Side-chain changes in a nanobody against Fe2+ transport system protein A

The target was Fe2+ transport system protein A from the Bacteroidota/Chlorobiota group.

Target sequence: MNLSELAIGESATISAFTDQEMSVKLMEMGCLPGESVKLEQVAPLGDPIAITVAGYKLSLRKSEAATVLLTK

Starting nanobody, numbered sequentially along the chain: QVQLVESGGGVVQPGRSLRLSCAASGFTIGDYFMGWYRQAPGKQRELVASILGSRGHTNYADSVKGRFTISRDNSKNTMYLQMNSLKPEDTAVYYCARNKEPTVDDSEDNFYWGQGTQVTVSS

Structure prediction before any mutation:
């Protein structure tokens, strides 16, 4: 499953990335393999989403979140 | 109001060290993505080092890894860049930055920028 598929309030662990260029940006923002993520909010139009990762909130577009593979 | 003021730049010989400081006001430095960027003449501004959030996760460009160290002092609301073993290719204007929004958007418009401090490494 990927990060764009979480439900509000659902948590999972980052396992891998599908886009090398995006993974660099995501890891700089604290989205590392082994980190827990939680979906906090979805904007009224369904995009962007807000997650908690590494102790803070990060806003992602669904296209960016879809590059993050998760395990539960 | 968010304000960032860099200091510590100068002219040094290769192999020497400098320490840059970024004094922040209008926000708490430990709550944000903070970075050092540099821009050499005719080149794009590039990320050199960053420190993220309360956990203090750091990242470095490959070209400076092992030579530069980013740190911060929350009691002074100040971020630092310790630059050791300086090389002529490190010559640039160095900027302190904070993201405006906590996103992966790395466009210049998503950052507050300081005025820059010149670092020149030459014999």
């Amino acid at each position: 499953m990927n990060l764009s598929e979480l439900a509000i309030g659902e948590s999972a662990t980052i396992s891998a990335f599908t886009d090398q260029e995006m993974s660099v940006k995501l890891m700089e923002m604290g989205c590392l393999p082994g980190e827990s993520v939680k979906l906090e909010q979805v904007a009224p139009l369904g995009d962007p989403i807000a997650i908690t990762v590494a102790g803070y909130k990060l806003s992602l577009r669904k296209s960016e979140a879809a590059t993050v593979l998760l395990t539960k | 109001q968010v304000q960032l003021v860099e200091s510590g730049g100068g002219v040094v010989q290769p192999g020497r060290s400098l320490r840059l400081s970024c004094a922040a006001s209008g926000f708490t430095i430990g709550d944000y993505f903070m970075g050092w960027y540099r821009q050499a003449p005719g080149k794009q501004r590039e990320l050199v080092a960053s420190i993220l959030g309360s956990r203090g996760h750091t990242n470095y460009a490959d070209s400076v890894k092992g030579r530069f160290t980013i740190s911060r002092d929350n009691s002074k609301n100040t971020m630092y860049l310790q630059m050791n073993s300086l090389k002529p290719e490190d010559t640039a204007v160095y900027y302190c930055a904070r993201n405006k929004e906590p996103t992966v958007d790395d466009s210049e418009d998503n950052f507050y920028w300081g005025q820059g401090t010149q670092v020149t490494v030459s014999s």

Every structure and every change in binding described here was computed, not measured.

Round 1 gave the binder tryptophan in place of His57 and valine in place of Asn59, both in CDR2. The histidine had rested on target Leu32, and the asparagine had grazed target Glu28. When the binder carried both changes, its predicted affinity fell. The complex could not be modelled reliably, so neither a cause nor a responsible change could be identified. The starting design remained the template, the best design so far and the basis for the next comparison.

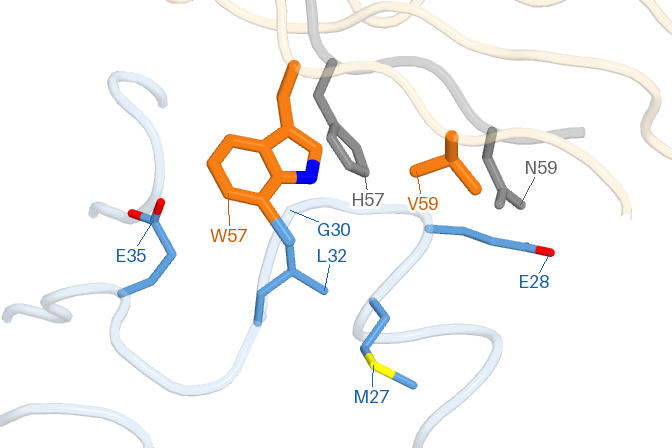
Tryptophan in place of His57 and valine in place of Asn59 near target Glu28 and Leu32, with old side chains gray, new ones orange and target residues blue. Here and below, any dashes link polar atoms that lie close in one sampled model; the text goes by what most predictions agree on, which may be fewer bonds.

Round 2 put methionine in place of Phe33 in CDR1 and phenylalanine in place of His57. The old residues had lain against target Met29 and Leu32, respectively. What the pair did to predicted binding was essentially nothing. The pose was uncertain, making this weak evidence that either position tolerated change, and the template was kept.

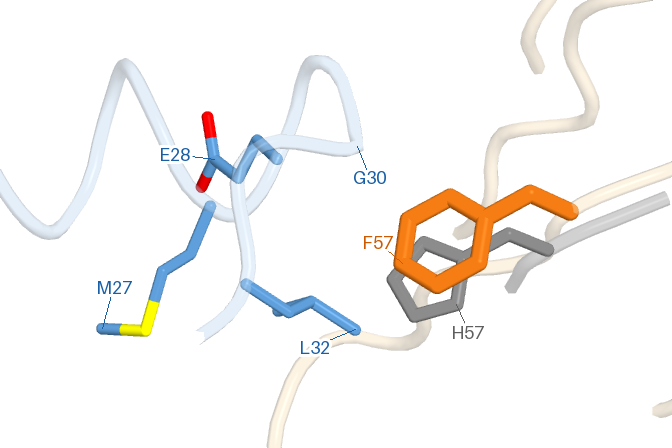
Phenylalanine in place of His57, with target Met27, Glu28, Gly30 and Leu32.

Round 3 put asparagine in place of Pro102 and leucine in place of Val104, both in CDR3. The proline had shared a backbone hydrogen bond with target Ser59, while the valine had sat against target Lys25, Leu26 and Glu64. With both installed, the binder was predicted to be far superior, and it became the template.

Asn102 kept the backbone bond, added a hydrogen bond to the backbone of target Lys57, and lay against Tyr56 and Leu58 on the same strand. Leu104 kept the valine's partners and also reached target Met29 and Leu60. Elsewhere, binder Asn59 bonded to the backbone of target Glu28. Better pairing with the strand and fuller hydrophobic packing may both have helped, but this round could not separate them.

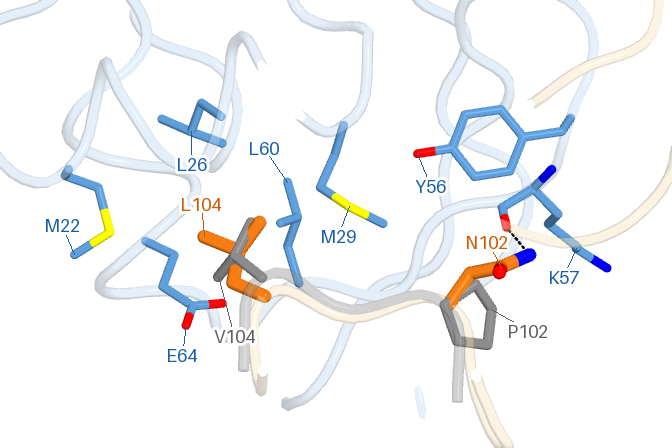
Asparagine in place of Pro102 and leucine in place of Val104, with target Leu26, Met29, Tyr56, Lys57 and Leu60.

Round 4 tried leucine in place of Asn102, which had lain along the target strand from Tyr56 to Ser59. The predicted verdict was a large impairment, and the template stood. Leucine retained target Tyr56 and the Ser59 bond but lost Leu58 and the Lys57 bond, while binder Asn59 lost its bond to target Glu28. Since leucine is close to asparagine in size, the polar amide was probably what mattered.

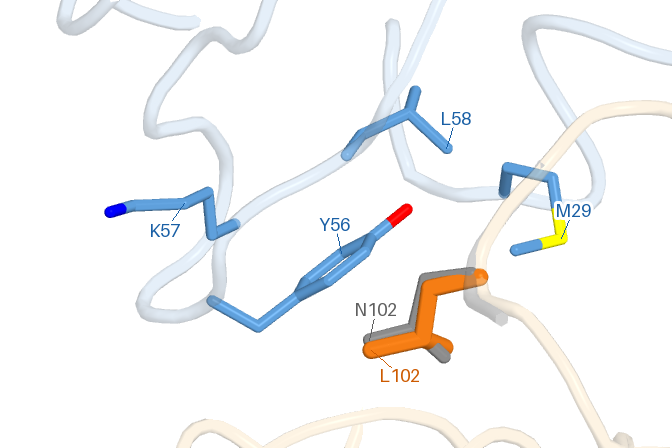
Leucine in place of Asn102, with target Tyr56, Lys57 and Leu58.

Round 5 placed tyrosine in place of Thr103, a CDR3 residue that had only brushed target Met29, Leu58 and Ser59. When the binder carried it, predicted affinity fell, so threonine stayed. The tyrosine leaned on target Ser59, and binder Glu101 and Leu104 gained hydrogen bonds to that residue. These added contacts did not explain the decline.

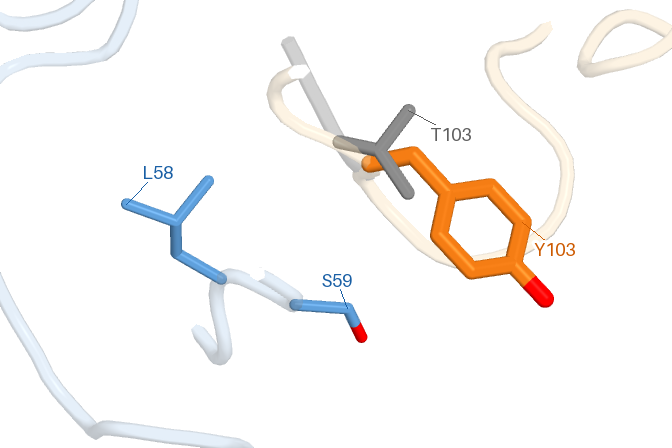
Tyrosine in place of Thr103, with target Leu58 and Ser59.

Round 6 used valine in place of Leu52, which had touched target Met29 and Tyr56 from CDR2. Its effect on predicted binding was to improve it, and the variant became the template. Valine kept the same partners. Binder Ser54 and Arg55 gained backbone hydrogen bonds with target Ala54, and Ser54 settled against target Gly55, although binder Asn59 lost its bond to target Glu28. The shorter side chain probably let CDR2 sit closer to the target loop.

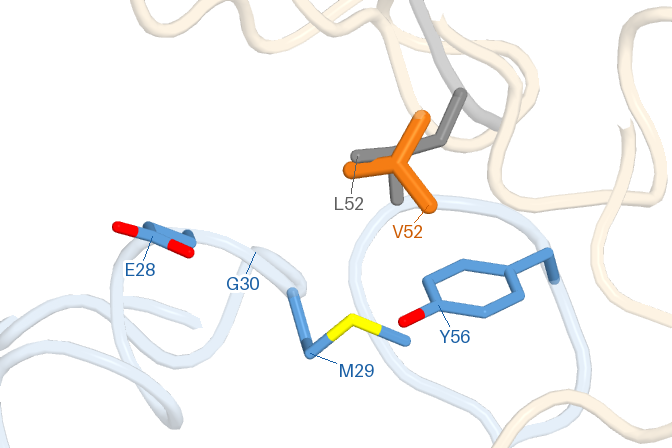
Valine in place of Leu52, with target Met29 and Tyr56.

Round 7 put phenylalanine in place of Gly53, a CDR2 residue in faint contact with target Ala54 and Tyr56. With the ring installed, the binder was predicted to be inferior and was set aside. Phenylalanine found no lasting partner, and the backbone pairing of binder Ser54 and Arg55 with target Ala54 was lost, though Ser54 bonded to it in another way. The loop may have needed glycine's small size or flexibility.

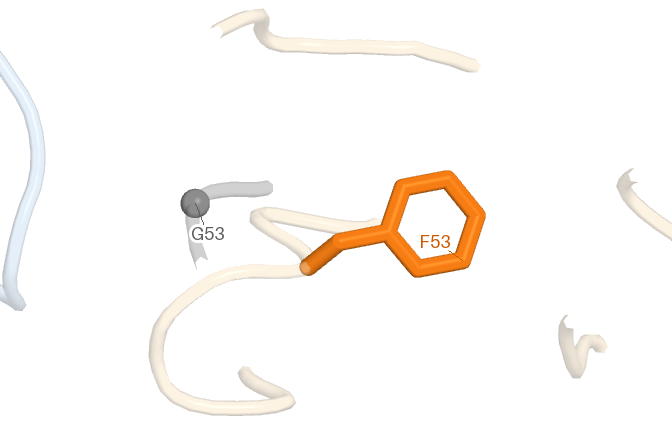
Phenylalanine in place of Gly53, with the old binder laid onto the new pose and no target residue near enough to draw.

Round 8 tried valine in place of Thr103, which had skimmed target Met29, Leu58 and Ser59. The prediction was a wash, and the template stayed. Valine remained peripheral. Contact with target Leu58 passed from binder Asn102 to Leu104, and the CDR2 backbone pairing with target Ala54 disappeared without evident cost, a warning against resting too much on those bonds. Valine's resemblance to threonine in shape probably made it acceptable.

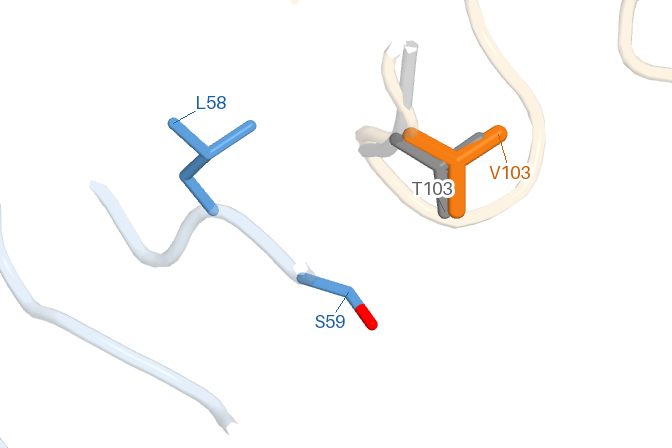
Valine in place of Thr103, with target Leu58 and Ser59.

Round 9 combined threonine in place of Ser54 with asparagine in place of Leu104. The serine had bonded to target Ala54 and Gly55, and the leucine had nestled among target Met22, Lys25, Leu26, Met29, Leu60 and Glu64. When the binder carried both, predicted affinity fell sharply, and neither was kept. Thr54 preserved most of the serine's contacts, whereas Asn104 only touched target Lys25 and hydrogen-bonded to Glu64. Lost hydrophobic packing was a plausible cause, though the changes were not separated here.

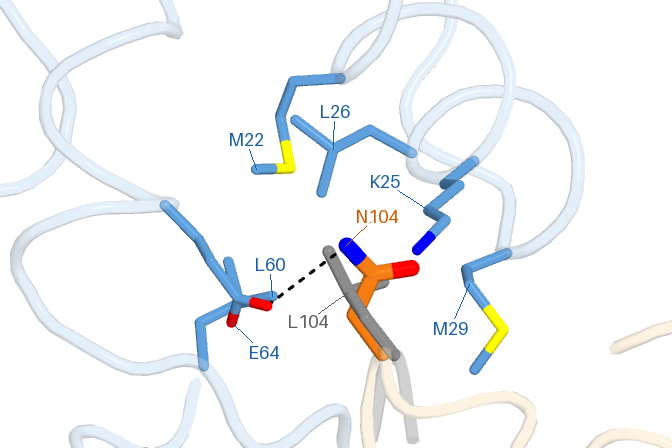
Asparagine in place of Leu104, with target Met22, Lys25, Leu26, Met29, Leu60 and Glu64.

Round 10 put tryptophan in place of Asn102, the hydrogen-bond partner of target Lys57 and Ser59. What this did to predicted binding was reduce it greatly, leaving the template unchanged. Tryptophan met target Met29 and Tyr56 and kept the Ser59 bond, but the Lys57 bond vanished, as did the CDR2 pairing with target Ala54. As with leucine, hydrophobic surface apparently could not replace the amide.

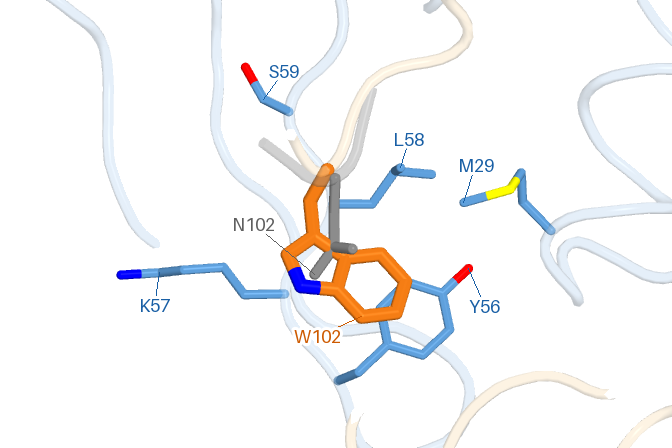
Tryptophan in place of Asn102, with target Met29, Tyr56, Lys57 and Ser59.

Round 11 gave the binder lysine in place of Asn59, which had rested against target Glu28. With lysine installed, the binder was predicted to be equivalent, so asparagine stayed. Lysine formed a salt bridge with that glutamate, while a bond to target Gly55 and contact with target Leu58 were lost. The bridge may only have repaid the cost of taking water from its charges.

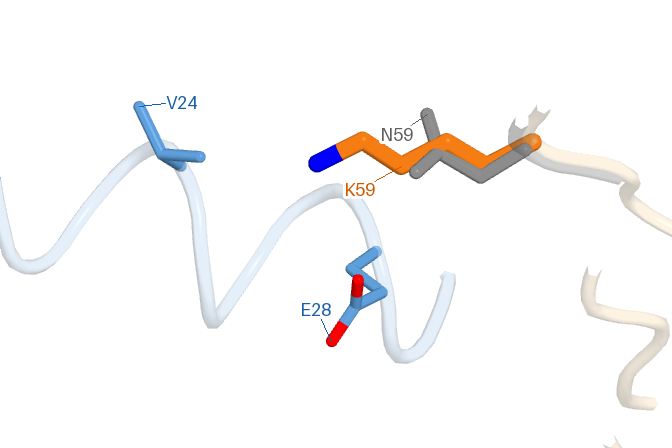
Lysine in place of Asn59, with target Val24 and Glu28.

Round 12 tested asparagine in place of Leu104 alone, where leucine had filled the pocket around target Met22, Leu26, Met29 and Leu60. The computed verdict was a severe impairment, and leucine was retained. Asparagine touched only target Lys25 and Glu64, hydrogen-bonding to the latter. That bond apparently could not compensate for abandoning the nonpolar side chains, and this change was enough to account for round 9.

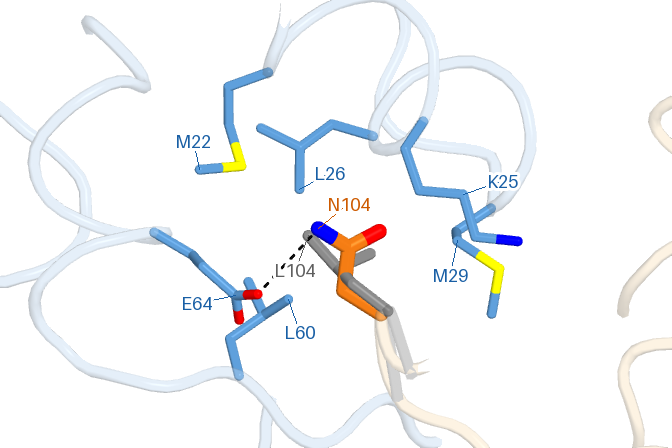
Asparagine in place of Leu104, among target Met22, Leu26, Met29, Leu60 and Glu64.

Round 13 put proline in place of Phe33, a neighbour of target Met29. When the binder carried proline, its predicted affinity dropped, and the template stood. Proline touched target Met29 and Tyr56, and binder Asn59 regained its bond to target Glu28, but binder Ser54 lost its hold on target Gly55. Proline's constrained backbone may have disturbed the adjacent CDR2.

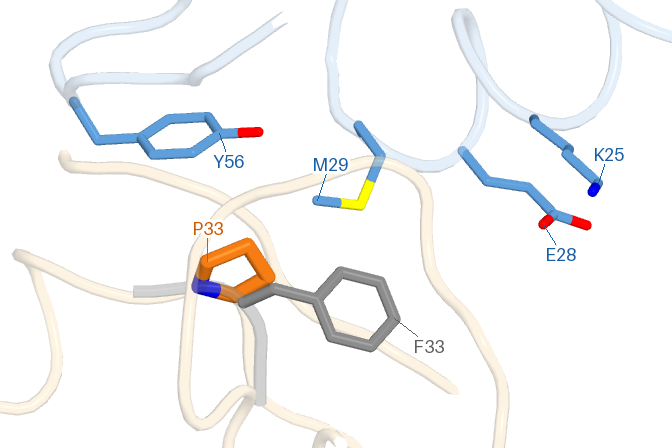
Proline in place of Phe33, with target Met29 and Tyr56.

Round 14 used lysine in place of Asn99, a CDR3 residue that had scarcely reached target Met29. The effect on predicted binding was to improve it, and this variant became the template. Lysine lay against the methionine, probably using the long hydrocarbon part of its side chain. The gain came even though binder Asp106 now sat near the like-charged target Glu28 and binder Asn102 lost contact with target Leu58.

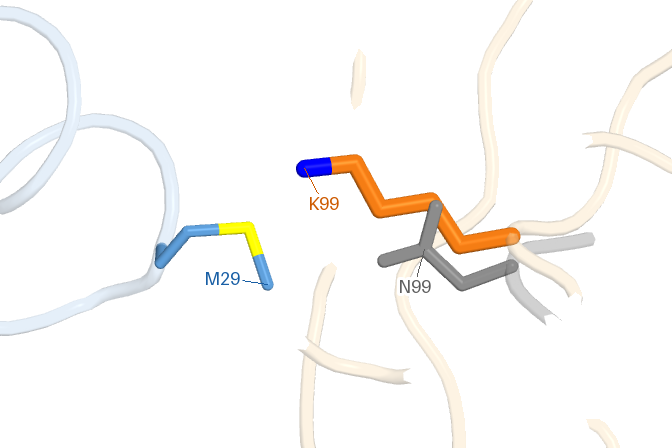
Lysine in place of Asn99, with target Met29.

Round 15 tried isoleucine in place of Gly53, which had lightly touched target Ala54, Gly55 and Tyr56. With isoleucine installed, the binder was predicted to be far inferior, so glycine stayed. Isoleucine pressed against target Tyr56, but binder Ser54 traded a bond to target Gly55 for one to Ala54, and binder Leu104 lost target Met22. Again, a bulky residue seemed to distort the loop's fit.

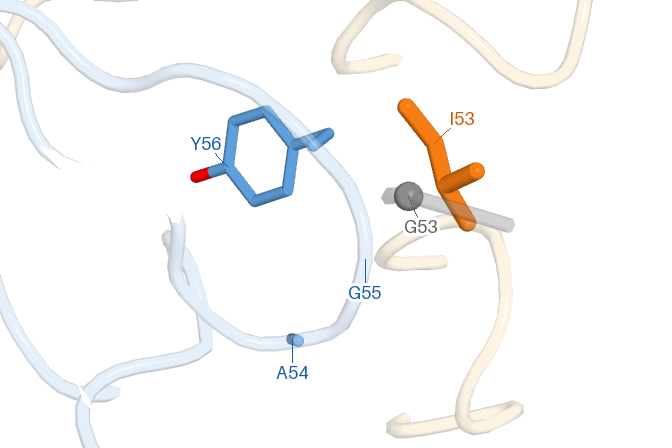
Isoleucine in place of Gly53, with target Ala54, Gly55 and Tyr56.

Round 16 paired aspartate in place of Ser54 with tyrosine in place of Phe111. The serine had bonded to target Ala54 and Gly55, while the CDR3 phenylalanine had no persistent target contact. The prediction was a wash, and neither was adopted. Asp54 kept the backbone bond to target Ala54 and still touched Gly55 without bonding to it, and Tyr111 stayed off the interface. Contacts regained with target Glu28 and Leu58 brought no evident benefit.

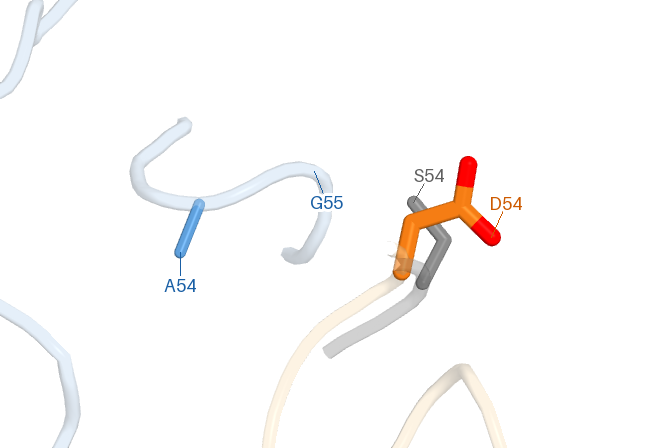
Aspartate in place of Ser54, with target Ala54 and Gly55.

Round 17 isolated aspartate in place of Ser54, the partner of target Ala54 and Gly55. When the binder carried only this change, predicted affinity held steady, and the template was kept. Aspartate behaved as before, while binder Asn102 regained target Leu58 and binder Arg55 slipped off target Ala54. The position probably worked mainly through its backbone.

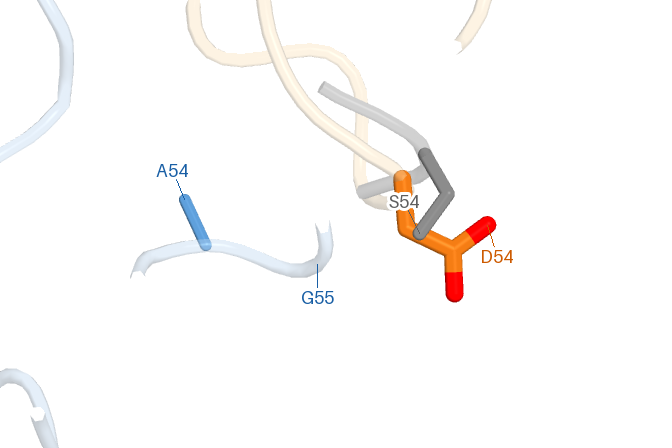
Aspartate in place of Ser54, beside target Ala54 and Gly55.

Round 18 put leucine in place of Asp31, a CDR1 residue at the fringe of target Tyr56. This did essentially nothing to predicted binding and was not carried forward. Leucine merely grazed target Gly55 and Tyr56, probably too distant for its chemistry to matter.

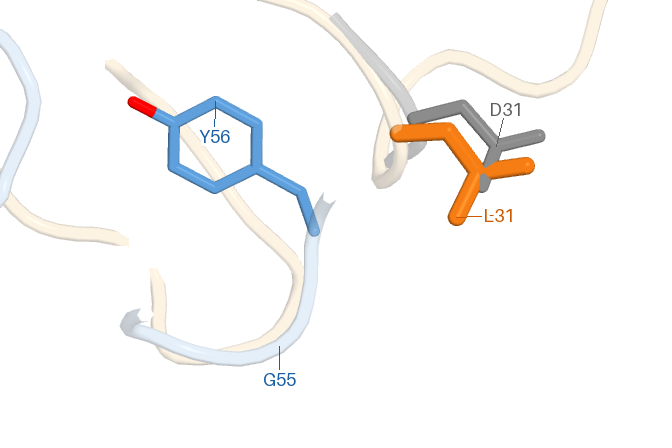
Leucine in place of Asp31, with target Gly55 and Tyr56.

Round 19 combined methionine in place of Gly53 with tyrosine in place of Leu104. The glycine had skirted target Ala54 to Tyr56, and the leucine had occupied the pocket around target Leu26 and Leu60. With both installed, the binder was predicted to be far inferior, and the template stood. No dependable pose emerged, so crowding at either site remained a conjecture.

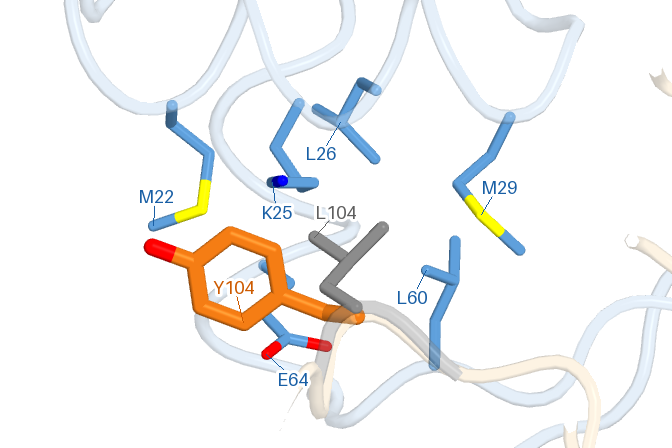
Tyrosine in place of Leu104, with target Met22, Leu26, Met29 and Leu60.

The best design overall was the template from round 14, carrying valine in place of Leu52, lysine in place of Asn99, asparagine in place of Pro102 and leucine in place of Val104. It was predicted to bind far better than the start, and its interface was modelled with confidence.

Final sequence: QVQLVESGGGVVQPGRSLRLSCAASGFTIGDYFMGWYRQAPGKQRELVASIVGSRGHTNYADSVKGRFTISRDNSKNTMYLQMNSLKPEDTAVYYCARKKENTLDDSEDNFYWGQGTQVTVSS

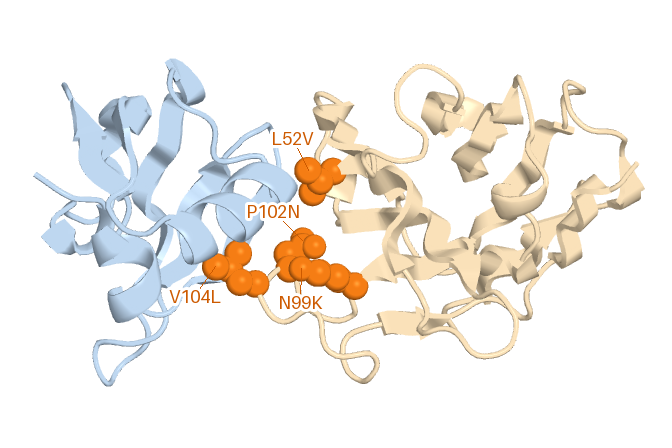
The whole final complex, with the target pale blue, the binder pale orange and side chains that differ from the start as orange spheres.

Against this target, the predictions favored a binder anchored by CDR3. Position 104 called for a hydrophobic leucine to reach target Met22, Leu26, Met29 and Leu60, and position 102 for a compact, polar asparagine to hydrogen-bond along the target strand at Lys57 and Ser59. Target Met29 was best covered by binder Phe33, a short valine at 52 and a long lysine at 99. Glycine was favored at 53, next to the backbone contacts of binder Ser54. The best model also retained binder His57 against target Leu32 and a salt bridge from binder Arg55 to target Glu35, though neither was tested alone.

The predictions disfavored asparagine at binder position 104, hydrophobic replacements at 102, bulk at 53 or 103, and proline at 33. Leucine at 31, aspartate at 54 and a salt-bridging lysine at 59 were tolerated but offered no predicted gain.